# Side-chain changes in a minibinder against a fungal S1 motif protein

The target is an S1 motif domain-containing protein from Agaricomycotina, and the sequence shown may be one domain of it. Its binding site spans several strands and neighbouring loops.

Target sequence: MSDILLPGQPLPLPPRAPLPLPGPGTYKRGATLRSSLLGLPTISSTASVRAPASPPPVPQQGSIVLGKITHLSPTAATLAILVVDGLSLPATDEFVGVIRSQDVRSTEKDRIRIGECFRGGDVVRAQVLSLGDARSYYLSTARNELGVVFATSEAGATMQPVSWQEMRCPRTGQLEKRKCAKPEGI

Starting binder sequence: SKEERRRILREIRRWLKNNGKKFLSEKEIKEVKKEIKKLSVYRLEVLYEIMLAMDSGVPENFVDWAKQ

Predicted structure:
Amino acid sequence: MSDILLPGQPLPLPPRAPLPLPGPGTYKRGATLRSSLLGLPTISSTASVRAPASPPPVPQQGSIVLGKITHLSPTAATLAILVVDGLSLPATDEFVGVIRSQDVRSTEKDRIRIGECFRGGDVVRAQVLSLGDARSYYLSTARNELGVVFATSEAGATMQPVSWQEMRCPRTGQLEKRKCAKPEGI
Amino acid sequence: SKEERRRILREIRRWLKNNGKKFLSEKEIKEVKKEIKKLSVYRLEVLYEIMLAMDSGVPENFVDWAKQ
């Protein structure tokens, strides 16, 4: 019984076995037992369904991650991955993401300058493209909802995006180039 | 949507109750609770994402970000 059940889904019972007693996460409907929640069944004399333990937040292909820029090179930005699919990573996990220049935008990939997209300390939303070495992942910001979500200006103030490619320091009025995630109001 | 807004506000308030004092003063928590009532769903989702990353040293300007 390894498949996850949906709420309302019948438990996979042997056809000739006596009906188990309804346990946690199940309910009886006629001659069947059904799951009352999203979860994994256990069937013995009592049948139950329990929500899977929260999976450890490990980045997988397609995962949406939040990371902090730790290093820039002319061809790539390196991130410490902090959040995977909306779940905070434990402090002991050290997953690294790499955004290559060709993965920053879907268009004009030859014109990408990493230093015009990201700076150290920026918080970036990205998507996992593929697995790399152990705890290392190739990431993309080539979708409108991906990119810088939080950045501090050189003056130390939190910036607001003013376009897809620029953020403004509220203290000085100066613009800094960033690859912005879906700026509100633009 | 209204349902999405209610859900994310509930999550933010839960986070503030369980974790807020680790990272924010009581004054800052009160300011954040005040400001989240004004924010769009988009800004609330970004705020919550940053809250989830807070253990890793998200910038001290967090409250000022929320006011923008």

All structures and binding effects described here are computed rather than measured. The 68-residue starting minibinder has no reliably modelled position on the target. Each step mutates the parent, meaning the best binder design so far, and is compared with it.

## 1. Tyr42Asn and Val46Ile

Engineered into the parent, Tyr42Asn and Val46Ile loosen predicted binding. Both lie in helix 3, but neither design docks convincingly, so contacts cannot explain the loss. The parent stays.

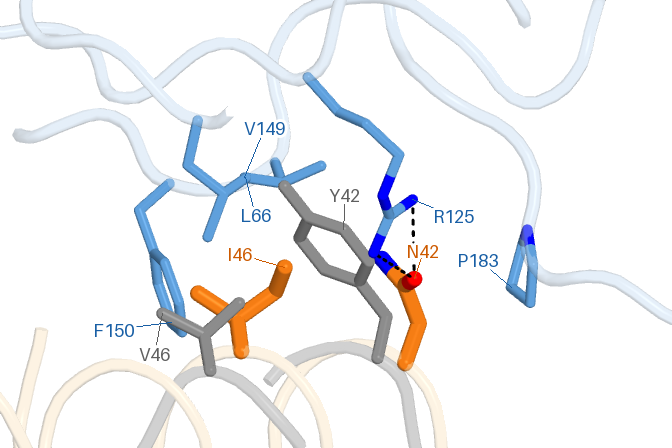
Tyr42Asn and Val46Ile are overlaid on the variant's pose, with old side chains gray, new ones orange and target residues, including Leu66, Arg125 and Phe150, blue. Dashes in these pictures mark polar contacts in a single prediction; the discussion ignores those that don't recur across predictions.

## 2. Pro59Tyr and Trp65Gln

After Pro59Tyr in a loop and Trp65Gln in helix 4, predicted affinity is lower. Placement remains uncertain, leaving the cause unresolved, and both mutations are dropped.

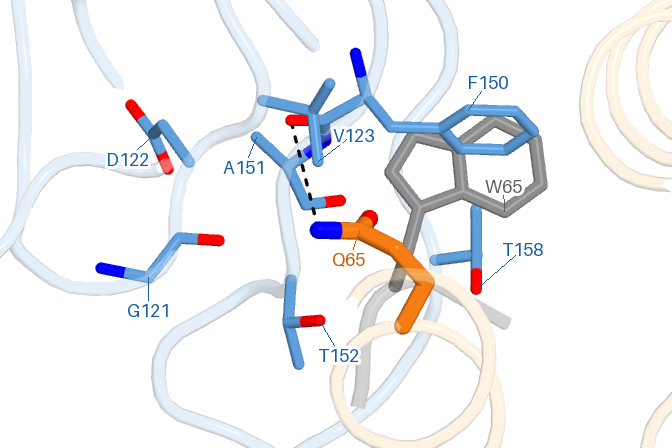
Trp65Gln is overlaid on the variant's pose near target Val123, Phe150 and Thr158.

## 3. Glu60Leu

The Glu60Leu variant is predicted to be a far stronger binder than the parent. The binder now adopts a well-defined pose, with this loop leucine against target Val123 and Phe150. These nonpolar strand residues probably accept a hydrocarbon more readily than a carboxylate, which is costly to remove from water. Leu60 is carried forward.

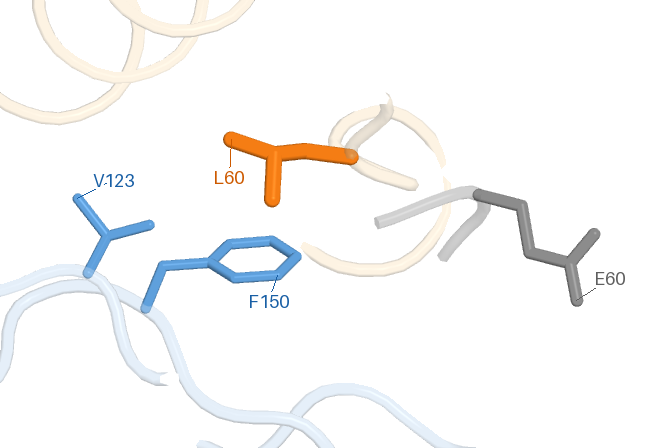
Glu60Leu is overlaid on the variant's pose beside target Val123 and Phe150.

## 4. Ile50Leu and Ser56Arg

The computed effect of Ile50Leu and Ser56Arg on binding is an improvement. In helix 3, position 50 trades target Phe150 for Val123. Like serine, Arg56 contacts target Leu82 and hydrogen-bonds to the Leu89 backbone; it loses the bond to target Leu82 but reaches Ala91. Binder Arg43 also meets target Glu184. Arginine's reach may help, although neither mutation is tested alone. Both are kept.

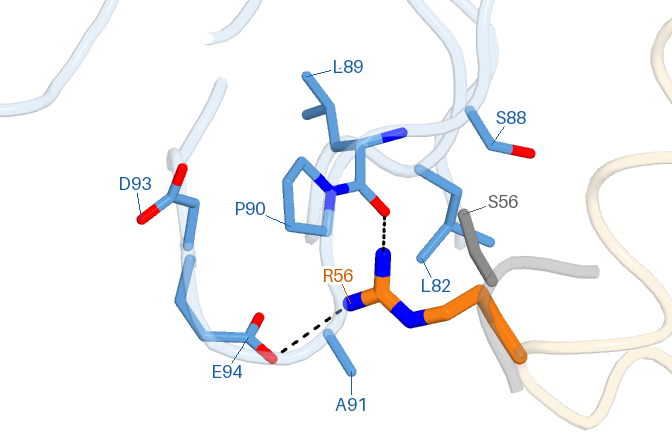
Ser56Arg is shown with target Leu82, Leu89 and Ala91.

## 5. Glu45Val

The modelled interaction between the target and the Glu45Val variant is essentially unaffected. Glu45 in helix 3 forms a salt bridge with target Arg125, which valine only grazes. The bridge therefore seems to contribute little net benefit. The parent is retained.

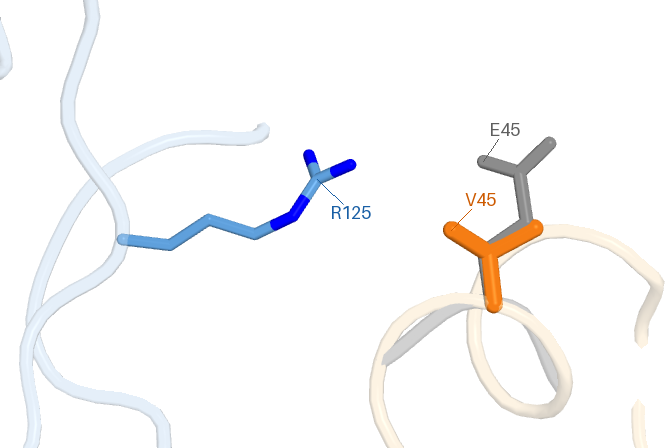
Glu45Val is shown beside target Arg125.

## 6. Glu11Lys and Ala53Val

Introduced together, Glu11Lys and Ala53Val tighten predicted binding. Position 11 in helix 1 has no persistent target contact in either form. In helix 3, Ala53 only skims target Leu66, Leu82 and Val83, whereas valine rests against target Leu66 and Val123. Better filling of this nonpolar patch is plausible, though a contribution from Lys11 cannot be excluded.

Elsewhere, binder Tyr42 moves its hydrogen bond from the backbone of target Glu145 to that of Lys182. Binder Leu50 reaches target Phe150, binder Leu52 gains a backbone hydrogen bond to target Ser88, and binder Glu45 loses its salt bridge. Both mutations are kept.

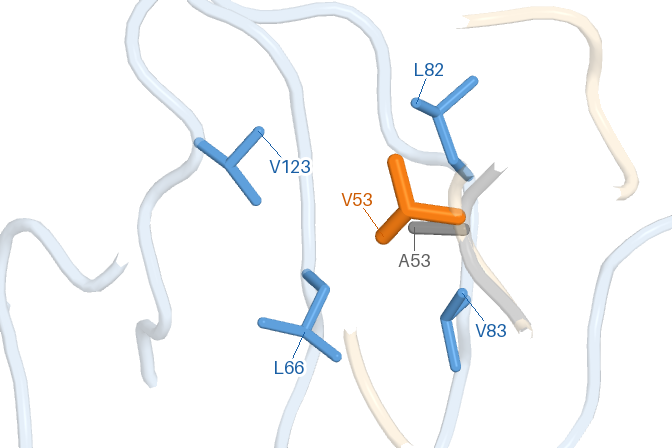
Ala53Val is overlaid on the variant's pose among target Leu66, Leu82, Val83 and Val123.

## 7. Arg7Val and Arg56Phe

After Arg7Val and Arg56Phe, predicted affinity is much lower. Neither residue at position 7 in helix 1 engages the target consistently. Phe56 still touches target Leu82 and Leu89, but loses Pro90, Ala91 and the hydrogen bond to the Leu89 backbone. Binder Val53, Val58 and Trp65 also lose contacts. The target loop probably favors a hydrogen-bond donor, which the phenyl ring lacks. Neither mutation is kept.

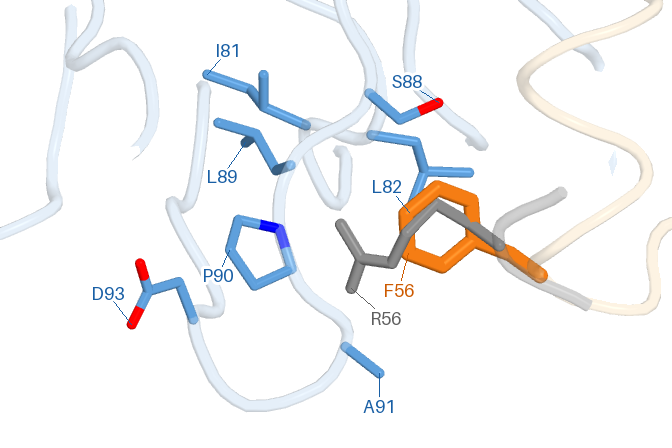
Arg56Phe is shown with target Leu82, Leu89, Pro90 and Ala91.

## 8. Leu60Ser and Asp64Ser

The predicted effect of Leu60Ser and Asp64Ser on binding is a large reduction. Position 60 still contacts target Phe150, and position 64 in helix 4 still brushes target Thr158, so the contacts explain little. Small, polar serine may cover the aromatic ring less well than leucine. The parent stays.

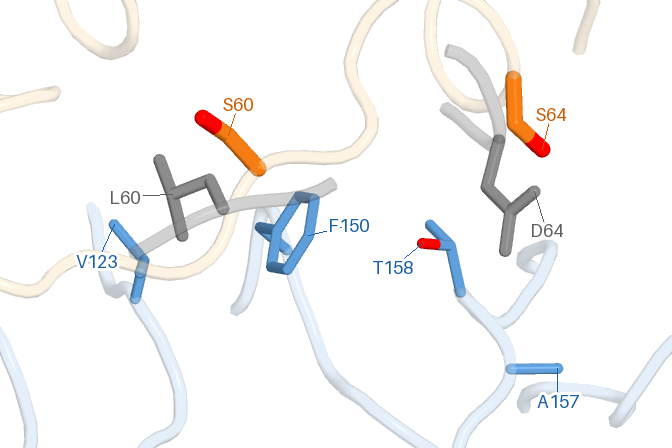
Leu60Ser and Asp64Ser are shown with target Val123, Phe150 and Thr158.

## 9. Glu49Ile and Arg56Trp

The modelled interaction with the variant carrying Glu49Ile and Arg56Trp suffers severely, and the binder can no longer be placed reliably. In the parent, Glu49 of helix 3 lies against target Leu66 and forms a salt bridge with target Arg125, while Arg56 bonds to the target backbone. Losing either polar interaction, or adding tryptophan's bulk, could be responsible. Both mutations are discarded.

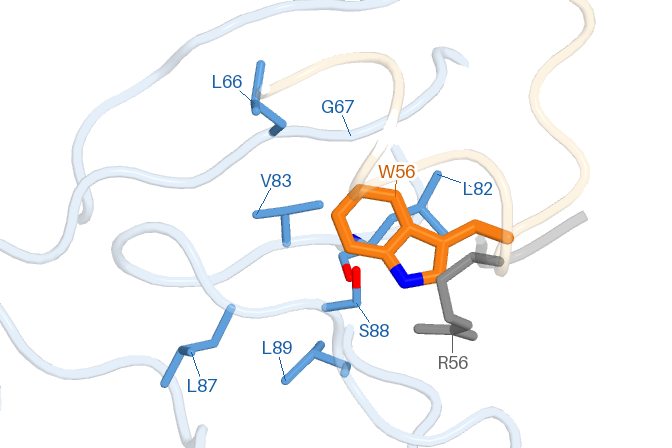
Arg56Trp is overlaid on the parent's pose near target Leu82, Val83 and Leu89.

## 10. Asn61Phe and Gln68Met

Built into the parent, Asn61Phe and Gln68Met weaken predicted binding. Loop position 61 stays at the fringe of target Phe150 and Thr158. The terminal Gln68 hydrogen-bonds to the backbone of target Thr158 and Met159 and touches Gln160; methionine contacts all three without those bonds. Binder Tyr42 also loses its packing against target Lys182. The missing hydrogen bonds are a plausible cause, and the parent is retained.

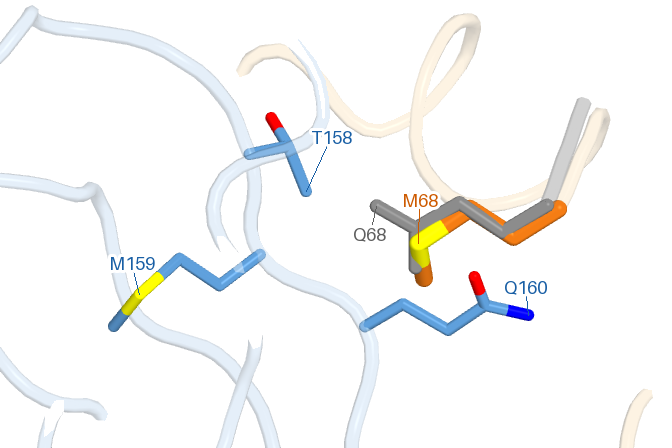
Gln68Met is shown with target Thr158, Met159 and Gln160.

## 11. Leu60Tyr

The Leu60Tyr variant is expected to be a far weaker binder than the parent. Tyrosine still meets target Phe150, but binder Val53 shifts from target Val123 to Leu82, and binder Val58 and Trp65 lose target Lys68 and Thr158, respectively. The larger, hydroxyl-bearing ring appears to disturb the surrounding fit. Leu60 stays.

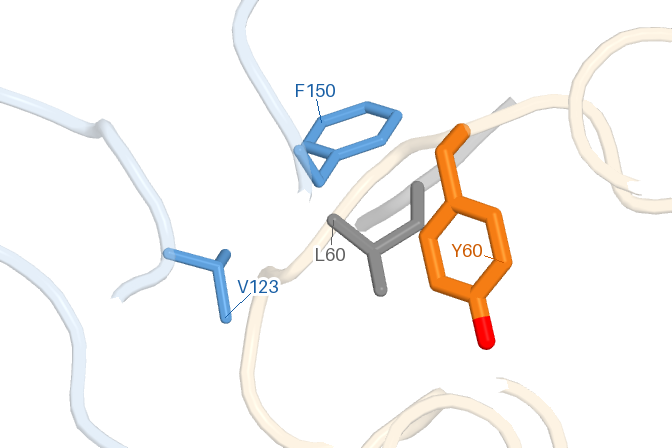
Leu60Tyr is shown beside target Val123 and Phe150.

## 12. Tyr42Asn and Arg56Lys

The computed effect of Tyr42Asn and Arg56Lys on binding is a steep reduction. Tyr42 lies against target Lys182 and Glu184 and bonds to the Lys182 backbone, whereas asparagine hardly reaches that loop. Lys56 bonds to the backbone of target Leu89 and Pro90, but keeps its packing only with Leu82. Lost packing at either position may outweigh the new contacts of binder Val46 and Trp65 with target Val149. Neither mutation is kept.

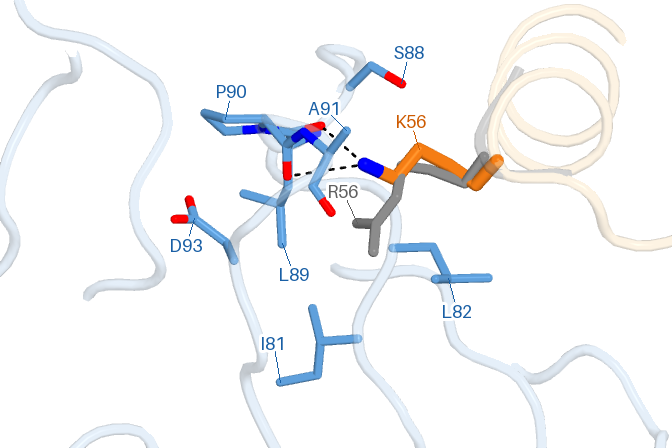
Arg56Lys is shown with target Leu82, Leu89, Pro90 and Ala91.

## 13. Leu60Phe and Asn61Ile

With Leu60Phe and Asn61Ile, the predicted interaction suffers. Phe60 keeps contact with target Phe150, and Ile61 remains peripheral. Binder Val53 exchanges target Leu66 and Val123 for Leu82, and binder Arg43 loses target Glu184, although binder Arg56 and Val58 gain contacts. As with tyrosine, a ring at position 60 may displace its neighbours. The parent stays.

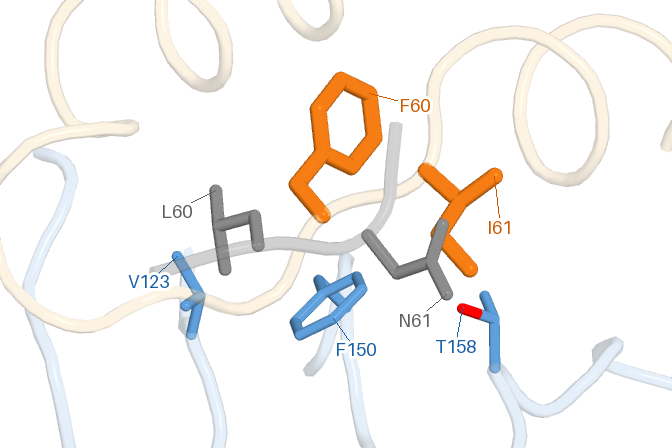
Leu60Phe and Asn61Ile are shown with target Val123, Phe150 and Thr158.

## 14. Tyr42Glu and Asp64Leu

Engineered into the parent, Tyr42Glu and Asp64Leu greatly loosen predicted binding, leaving no dependable pose. Asp64 only grazes target Thr158 in the parent, so position 42 is the likelier, though unproven, cause. Glutamate removes the ring that rests on target Lys182 and Glu184, and might repel the latter. Both mutations are dropped.

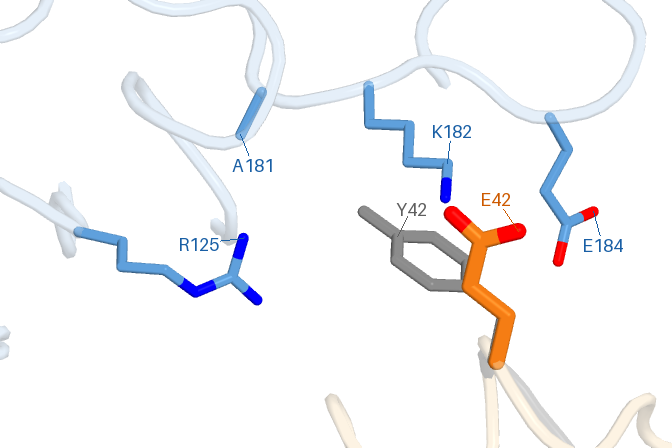
Tyr42Glu is overlaid on the parent's pose near target Arg125, Lys182 and Glu184.

## 15. Phe62Ile

After Phe62Ile, predicted affinity is higher. Neither side chain at this helix 4 position makes lasting contact with the target. However, binder Leu60 regains target Val123 and binder Trp65 hydrogen-bonds to the backbone of target Val149, while binder Val53 loses target Leu66. The benefit is presumably indirect, perhaps through how helix 4 settles. Ile62 is carried forward.

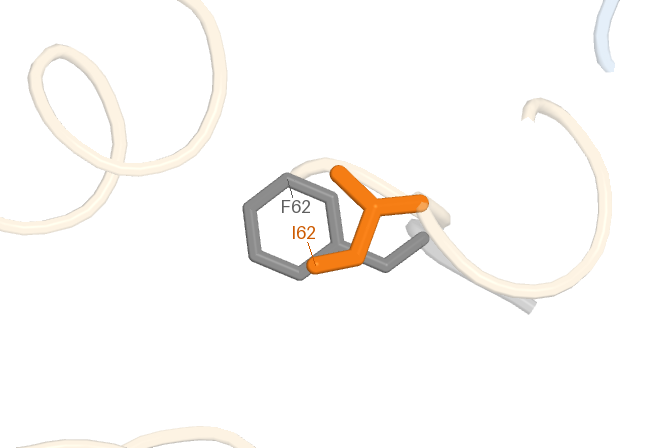
Phe62Ile is shown with no target residue near enough to draw.

## 16. Val53Asn

The Val53Asn variant is predicted to bind far more weakly than the parent. Valine sits against target Val123, whereas asparagine touches target Leu82 and hydrogen-bonds to Ser88. The pose shifts: binder Val46 and Pro59 gain contacts, but binder Ser40 loses its bond to target Glu184, and binder Leu52 leaves target Val83 and Gly86. The new hydrogen bond apparently cannot replace the nonpolar fit, and Val53 stays.

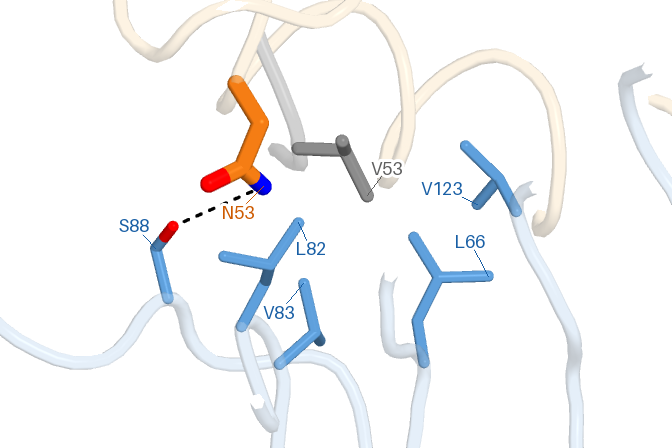
Val53Asn is shown among target Leu66, Leu82, Ser88 and Val123.

## What the target wants from a binder

The best design carries Glu11Lys, Ile50Leu, Ala53Val, Ser56Arg, Glu60Leu and Phe62Ile, and is predicted to bind far better than the start.

Final binder sequence: SKEERRRILRKIRRWLKNNGKKFLSEKEIKEVKKEIKKLSVYRLEVLYELMLVMDRGVPLNIVDWAKQ

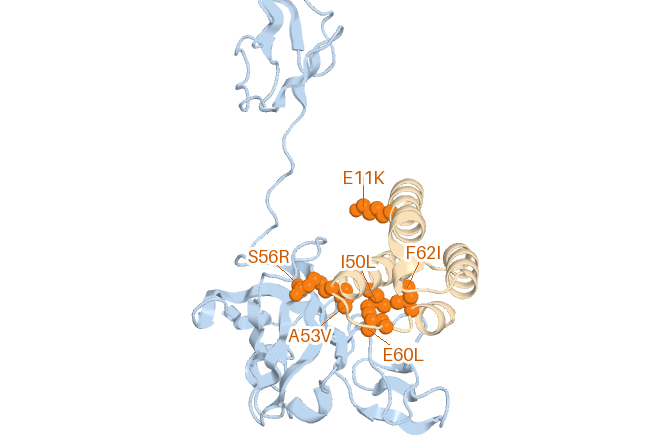
The final complex shows the target in pale blue and the binder in pale orange, with side chains that differ from the start as orange spheres.

The predictions favor moderately sized aliphatic side chains over the target's nonpolar strands. Single mutations support binder Leu60, against target Val123 and Phe150, and binder Val53, against target Val123. Binder Leu50, Leu52 and Trp65 extend the packing, and Ile62 is preferred to phenylalanine despite lacking steady target contact.

Around this core, the models favor residues that combine packing with polar bonds: binder Arg56 and Gln68 at the backbone of target Leu89 and Met159, respectively, and binder Glu49 at target Arg125. They also favor the ring of binder Tyr42 against target Lys182 and Glu184. These preferences come from paired mutations and are less certain.

The predictions argue against polar or aromatic residues at binder position 60 and asparagine at 53. More tentatively, they disfavor aromatics or lysine at 56, asparagine or glutamate at 42, and nonpolar replacements at 49 and 68.